# Shaping a minibinder for biotin carboxyl carrier protein

The target is the biotin carboxyl carrier protein of acetyl-CoA carboxylase from Alphaproteobacteria.

Target sequence: MARTSPFDPELVRELAGLIAETDLTEIEVEKGDLRIRVARQITQTVHVPAPPPATPVAPATVTAPVTPASAPAAEAPPPVNPKEHPGSVPSPMVGTAYRRASPESKAFVEIGSRVAAGDRILLVEAMKTFNDIVAPRAGTVTAILVEDGQPVEYGEPLLIIE

Starting binder: GIEITARIPDAVLTFYFNHENDNVMVDIVARSGYRYTLLFLREGDDARLDFQRPSPGYDKRELRRLRRKARRFAIRLYPIADRLHAQ

Predicted starting complex, target first:
């Protein structure tokens, strides 16, 4: 009798019950190197997936999109460096910035919006994780430097609150 | 983090649980070819939609149906994800 994983057998029973109660045909749970798959056709496979992913470093993912500088309403060409602006709100991570909760929704904030500390102003998605970007202080949004779906880098200024 | 992939006849839903932020991101690949990214915030024993991004040209009825399923699955899967996280 080979014990294939240190996971709880109750987990497998719960997954099988979930399949029985729903229209699921298969469910697969993954944590680190552990992978458990339960399917309606009674195939249960416990793999030790050890292939090192040939994960290429994605070197050219941050290619200049068509619109990084084509936000005409935000085209204020001052010699002012947005990274050094005291009201600048930087991205806490490399990812993709979003101004709204859905394509059909209003943006979280617009230029001219008043915000309180803690108000959500943007969302940044990275590595299947979403992070709220909140106003660090109360103020008025005077510039928005990103568009929906725009790639951003760590420390990149996203908007300015004054 | 904990990744759970759930297959139904017309879609594959992949749940990415983030216990630091108490949320789950759901990627949905429908048999129609459309894709949907959803984010649910955990609220007690419930899950609230916080973000959605469908692929361009998507079917609104399909999104509504799959979003409802994704929410129900997220609620049912959270205890499983919690158990795996605690291990």
């Amino acid at each position: 009798m080979a014990r294939t994983s240190p996971f709880d057998p109750e987990l497998v029973r719960e997954l099988a019950g979930l399949i029985a109660e729903t229209d699921l045909t298969e469910i697969e749970v993954e944590k680190g190197d552990l992978r458990i798959r339960v399917a309606r056709q009674i195939t249960q496979t416990v793999h030790v997936p050890a292939p090192p992913p040939a994960t290429p470093v994605a070197p050219a993912t941050v290619t200049a999109p068509v619109t990084p500088a084509s936000a005409p309403a935000a085209e204020a060409p001052p010699p002012v460096n947005p990274k050094e602006h005291p009201g600048s709100v930087p991205s806490p991570m490399v990812g993709t910035a979003y101004r709204r909760a859905s394509p059909e929704s209003k943006a979280f904030v617009e230029i001219g919006s008043r915000v309180a500390a803690g108000d959500r102003i943007l969302l940044v998605e990275a590595m299947k994780t979403f992070n709220d970007i909140v106003a660090p202080r109360a103020g008025t949004v005077t510039a928005i430097l990103v568009e929906d779906g725009q790639p951003v880098e760590y420390g990149e200024p996203l908007l300015i609150i004054e | 983090g904990i990744e759970i992939t759930a297959r139904i006849p017309d879609a594959v839903l992949t749940f990415y649980f983030n216990h630091e932020n108490d949320n789950v991101m759901v990627d949905i690949v429908a048999r129609s070819g459309y894709r949907y990214t959803l984010l649910f915030l955990r609220e007690g024993d419930d899950a609230r939609l916080d973000f959605q991004r469908p692929s361009p040209g998507y079917d609104k009825r399909e999104l509504r149906r799959l979003r409802r399923k994704a929410r129900r699955f997220a609620i049912r899967l959270y205890p499983i994800a919690d158990r795996l996280h605690a291990q």

All structures and effects on binding described here are computed, not measured.

## 1. I2D/R7L/F51M

The binder's Ile2 rests against target Lys31, its Arg7 pairs with target Glu26, and its Phe51 nestles among target Tyr98, Ala101, Leu123 and Phe130. What does I2D/R7L/F51M do to these strand positions?

Predicted affinity decreases sharply. Asp2 gains a salt bridge to Lys31, Leu7 keeps the backbone hydrogen bonds but loses the charge pair, and Met51 reaches only Leu123 and Phe130. Either loss could matter. The starting binder remains the working design.

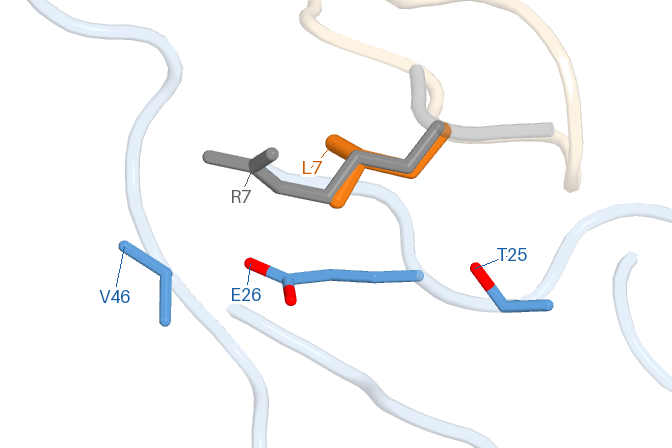
R7L beside target Thr25, Glu26 and Val46, with the old side chain gray, the new one orange and target residues blue. Throughout, dashed lines are the polar contacts of just the one model drawn; the description keeps to bonds found in a majority of the models.

## 2. N21Q

Asn21, in a binder loop, only grazes target Thr129, Phe130 and Asn131. Does the longer amide of N21Q make a difference?

Predicted affinity is essentially unchanged, and the mutation is not kept. Gln21 hydrogen-bonds to Asn131 and the backbone of Phe130, but these bonds may merely replace ones made with water.

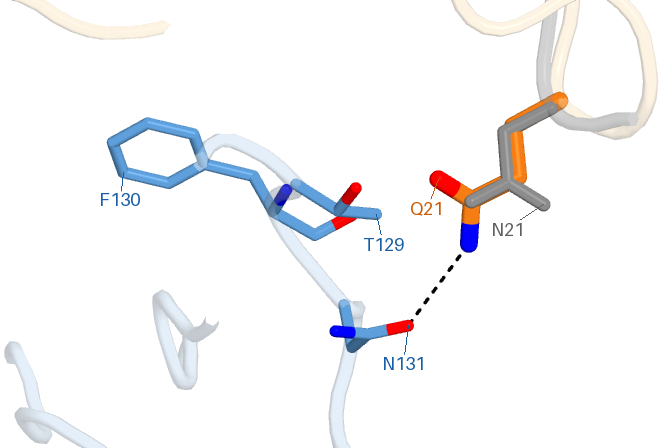
N21Q with target Thr129, Phe130 and Asn131.

## 3. Y58P

Another binder loop residue, Tyr58, hydrogen-bonds to target Glu104. What follows when Y58P puts proline there?

The variant is disfavored by the calculation. Pro58 makes no lasting contact, and binder Gln52 no longer leans on target Ser102. The missing hydrogen bond or proline's restricted backbone could be responsible.

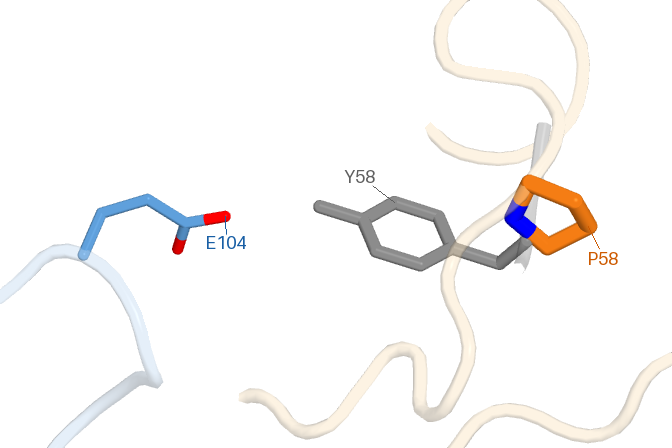
Y58P with target Glu104.

## 4. D50E

Asp50, on the binder's fifth strand, forms a salt bridge with target Arg120 while lying near the negative charge of target Asp132. How does a longer acid, D50E, fare?

It is predicted to impair binding. Glu50 keeps the bridge and clears Asp132, and binder Arg53 even gains a bridge to target Asp148. The contacts do not explain this result.

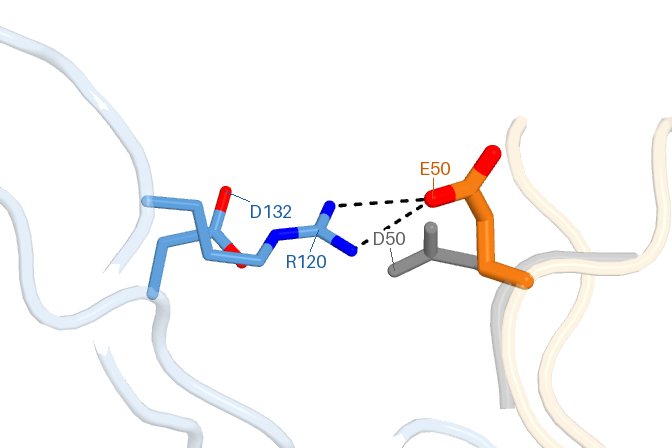
D50E with target Arg120 and Asp132.

## 5. R7K/Y58E/R83A

Binder Arg7 pairs with target Glu26, binder Tyr58 bonds to target Glu104, and Arg83 on the binder's helix pairs with target Glu14. What comes of R7K/Y58E/R83A?

Predicted affinity decreases. Lys7 preserves the arginine's contacts, whereas Glu58 brings a like charge near Glu104 and Ala83 gives up its salt bridge. A poorer match to these acidic target residues is plausible, though no single mutation can be blamed.

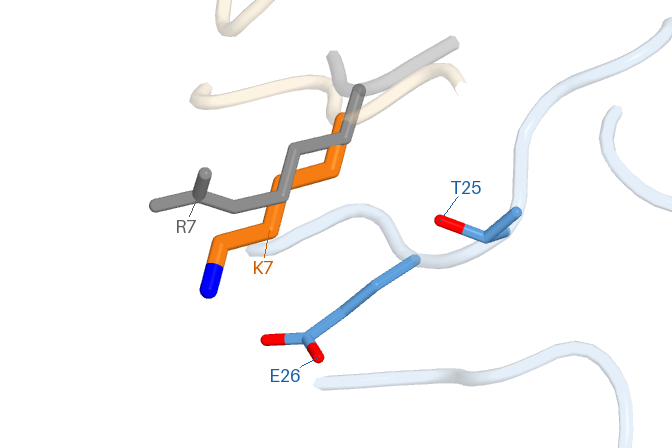
R7K with target Thr25 and Glu26.

## 6. F51H

Binder Phe51 sits in the largely hydrophobic patch of target Tyr98, Ala101, Leu123 and Phe130. What if F51H exchanges one ring for another?

The calculation strongly disfavors it. His51 adds a hydrogen bond to the Ala101 backbone but loses touch with Tyr98, and binder Asp27 loses its bridge to target Lys128. This lone mutation suggests that the patch needs a large nonpolar ring more than an extra hydrogen bond.

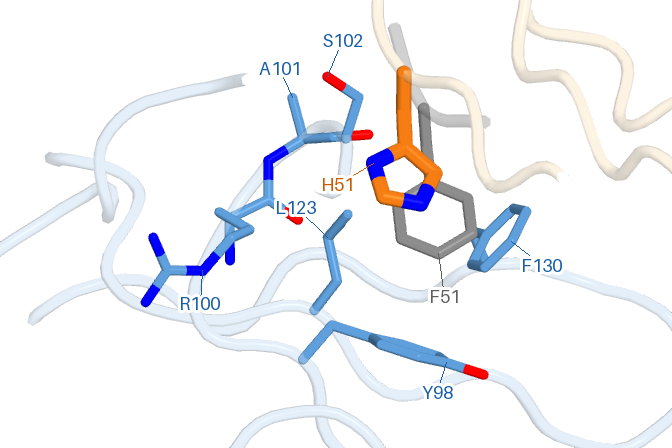
F51H among target Tyr98, Arg100, Ala101, Ser102, Leu123 and Phe130.

## 7. D27I/D50I/R53Y

On the binder's strands, Asp27 and Asp50 pair with target Lys128 and Arg120 respectively, while Arg53 lies against target Tyr98 and hydrogen-bonds to it. Where does trading these charges for uncharged side chains, D27I/D50I/R53Y, lead?

It leads to a large decrease in predicted affinity. Tyr53 touches target Tyr98 and Asp148, but neither isoleucine finds a real partner. The two lost salt bridges probably contribute, although the mutations are not separated.

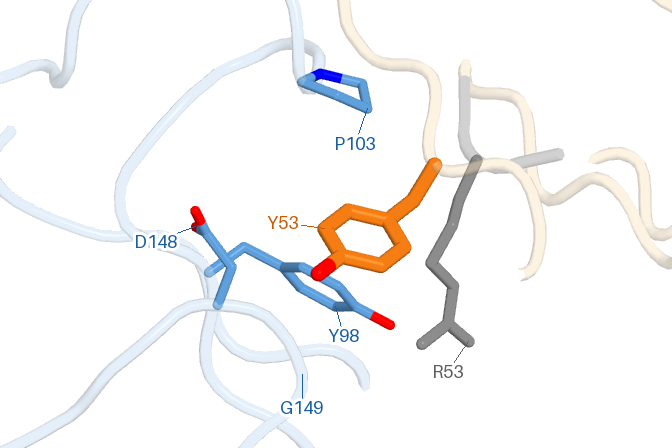
R53Y with target Tyr98, Pro103, Asp148 and Gly149.

## 8. D27E/F73Y/R76Y

Binder Asp27 pairs with target Lys128. On the binder's helix, Phe73 covers target Thr22 and Leu24, and Arg76 meets target Leu18 and bridges to Glu21. What is the effect of D27E/F73Y/R76Y?

The calculation is about indifferent, so the working design stands. Glu27 keeps its bridge, Tyr73 adds a hydrogen bond to target Asp23, and Tyr76 swaps the Glu21 bridge for contact with Thr22. Gains and losses may cancel.

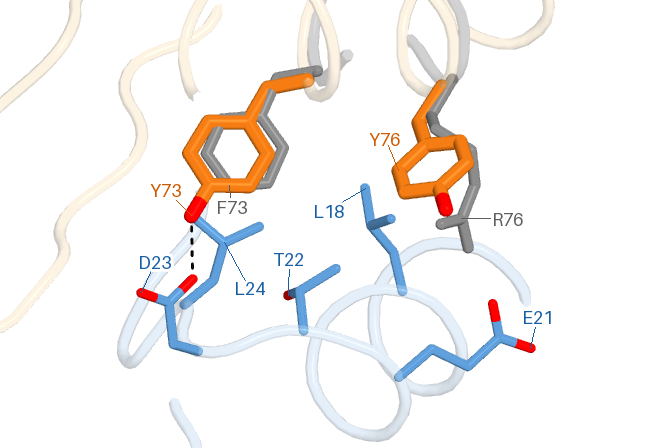
F73Y/R76Y with target Leu18, Glu21, Thr22, Asp23 and Leu24.

## 9. I8N

Ile8, on the binder's first strand, lies against target Asp23 and Leu24. Does it matter if I8N makes it polar?

Predicted binding holds about level, and Ile8 stays. Asn8 touches both residues and hydrogen-bonds to Asp23, so this partly polar spot seems to accept either chemistry.

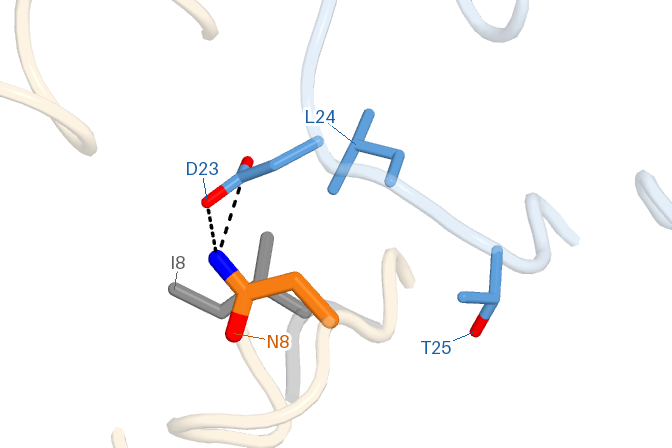
I8N with target Asp23, Leu24 and Thr25.

## 10. F51P/R53Q/R76K

Binder Phe51 fills the hydrophobic patch, binder Arg53 holds target Tyr98, and binder Arg76 engages target Leu18 and Glu21. How does the complex respond to F51P/R53Q/R76K?

These mutations are predicted to impair binding. Lys76 retains the arginine's partners, but Pro51 and Gln53 disengage. The binder shifts, and its Tyr16 and Met25 lose their hold on target Lys128. Proline suits strands poorly, so a disturbed fifth strand is one likely contributor.

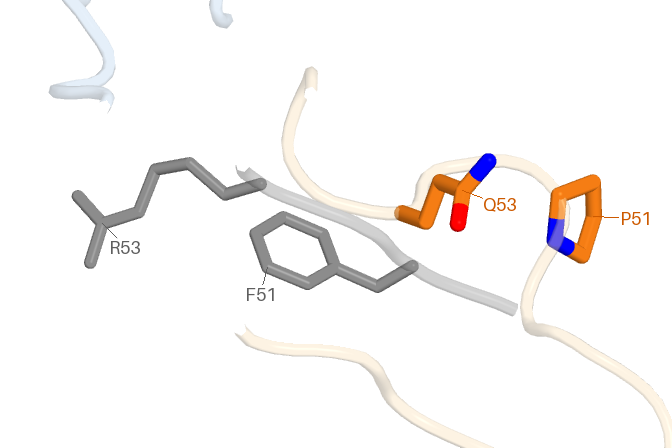
F51P/R53Q, with the old binder superimposed on the new placement and no target residue near enough to draw.

## 11. M25N

Met25, on the binder's third strand, contacts target Lys128 and Phe130. What does the shorter, polar side chain of M25N bring?

There is no appreciable change in predicted affinity, and the variant is set aside. Asn25 still touches Phe130, and its hydrogen bond to the Lys128 backbone perhaps offsets the lost packing.

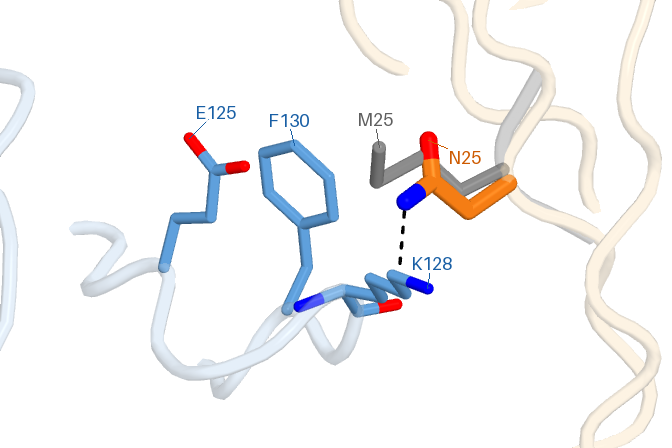
M25N with target Glu125, Lys128 and Phe130.

## 12. E3R/E20R/Q52W

Binder Glu3 pairs its backbone with target Glu30 despite their like charges, and Glu20, in a binder loop, has no stable partner. Binder Gln52 bonds backbone to backbone with target Ala101 and touches target Ser102. What happens with E3R/E20R/Q52W?

Predicted affinity increases, and this variant becomes the working design. With the backbone bonds intact, Arg3 forms a salt bridge to Glu30, albeit near target Arg35, and Trp52 spreads over target Ser102, Pro103 and Glu104. Arg20 remains unengaged. The charge reversal at position 3 and the broad indole ring are both plausible causes, but neither is tested alone.

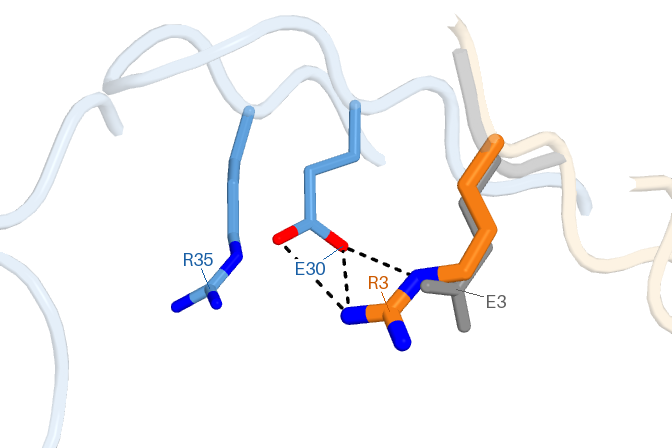
E3R with target Glu30 and Arg35.

## 13. D50H

Binder Asp50 still pairs with target Arg120, close to target Asp132. How does histidine, through D50H, suit these opposite charges?

The mutation is disfavored by the calculation. His50 hydrogen-bonds to both residues but forfeits the salt bridge. Since glutamate keeps that bridge and is also disfavored, the site may need aspartate's short reach as well as its charge.

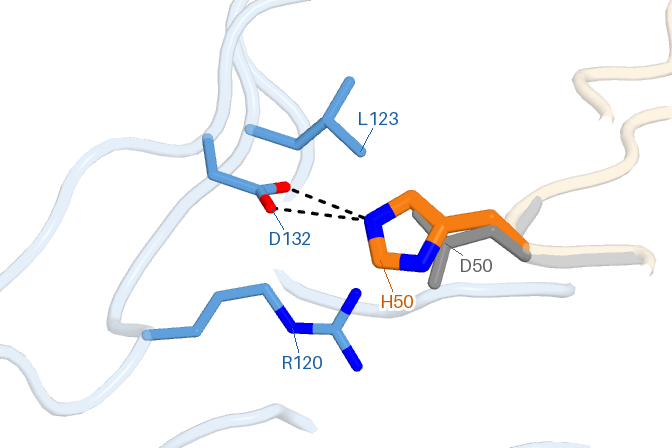
D50H with target Arg120, Leu123 and Asp132.

## 14. M25A

Binder Met25 still lies against target Lys128 and Phe130. What if M25A trims it to a methyl group?

This is predicted to improve binding, and it joins the working design. Ala25 touches both residues, binder Asp27 now packs against Lys128, and binder Asn21 hydrogen-bonds to target Asn131 and the Phe130 backbone, although binder Thr37 leaves Phe130. A very small side chain may let the surfaces settle together in a way that methionine and asparagine do not.

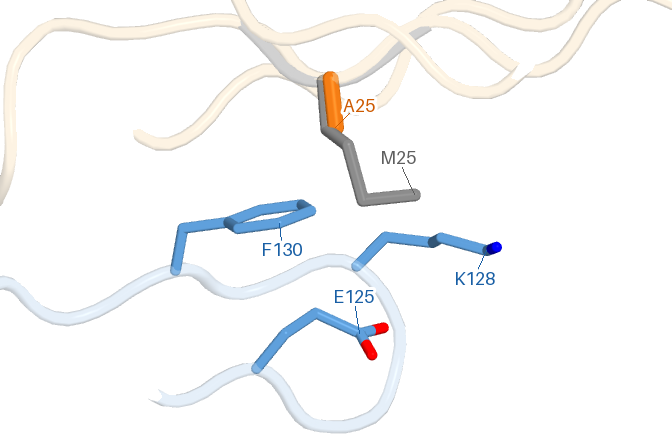
M25A with target Glu125, Lys128 and Phe130.

## 15. R7F/Y16D/R83I

Binder Arg7 makes backbone bonds with target Thr25 and Glu26, and Tyr16, on the binder's second strand, rests on target Lys128. Binder Arg83 touches target Leu11 and pairs with target Glu14. What does R7F/Y16D/R83I produce?

Predicted affinity decreases steeply, so the working design is retained. Phe7 keeps the backbone bonds, but Asp16 leaves Lys128 and Ile83 only brushes Glu14. The binder moves, and its Arg3 loses the bridge to target Glu30. The losses at positions 16 and 83 may together loosen the fit.

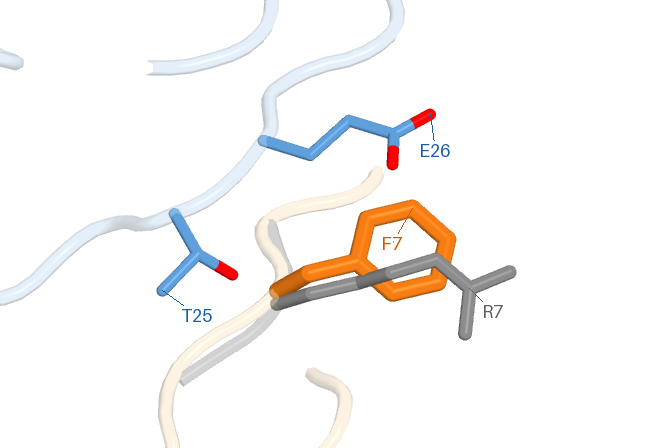
R7F with target Thr25 and Glu26, the old binder superimposed on the new placement.

## What the target wants from a binder

The best design carries E3R/E20R/M25A/Q52W. Its predicted binding is far better than that of the starting binder, and its interface is modelled with confidence.

Final sequence: GIRITARIPDAVLTFYFNHRNDNVAVDIVARSGYRYTLLFLREGDDARLDFWRPSPGYDKRELRRLRRKARRFAIRLYPIADRLHAQ

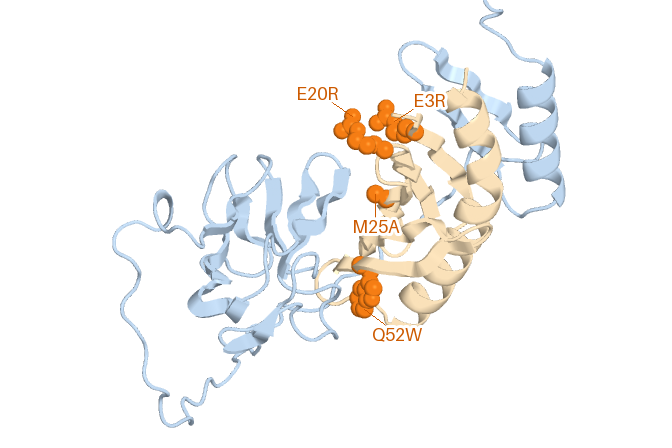
The final complex, with the target pale blue, the binder pale orange and the side chains that differ from the start as orange spheres.

The clearest preferences lie on the binder's fifth strand. The predictions favor phenylalanine at 51, against target Tyr98, Ala101, Leu123 and Phe130, and aspartate at 50, opposite target Arg120. They also favor a very small residue at binder position 25, beside target Lys128 and Phe130. Arginine at 3 and tryptophan at 52 are favored as part of a group that includes Arg20.

In the model, the binder's first strand pairs with the backbone of target Thr25 to Glu30, while its helix lays hydrophobic Phe73, Leu77, Ile80 and Leu84 along target Leu11, Leu15, Leu18 and Leu24. An aromatic residue at binder position 16, an acid at 27 and arginines at 53 and 83 look worth keeping, though that evidence comes from combined mutations. Binder positions 8 and 21 tolerate the amides tried.

The predictions argue against replacing binder Asp50 or Phe51, putting proline at 58, or removing several salt bridges at once, and they give little reward for simply adding a hydrogen bond.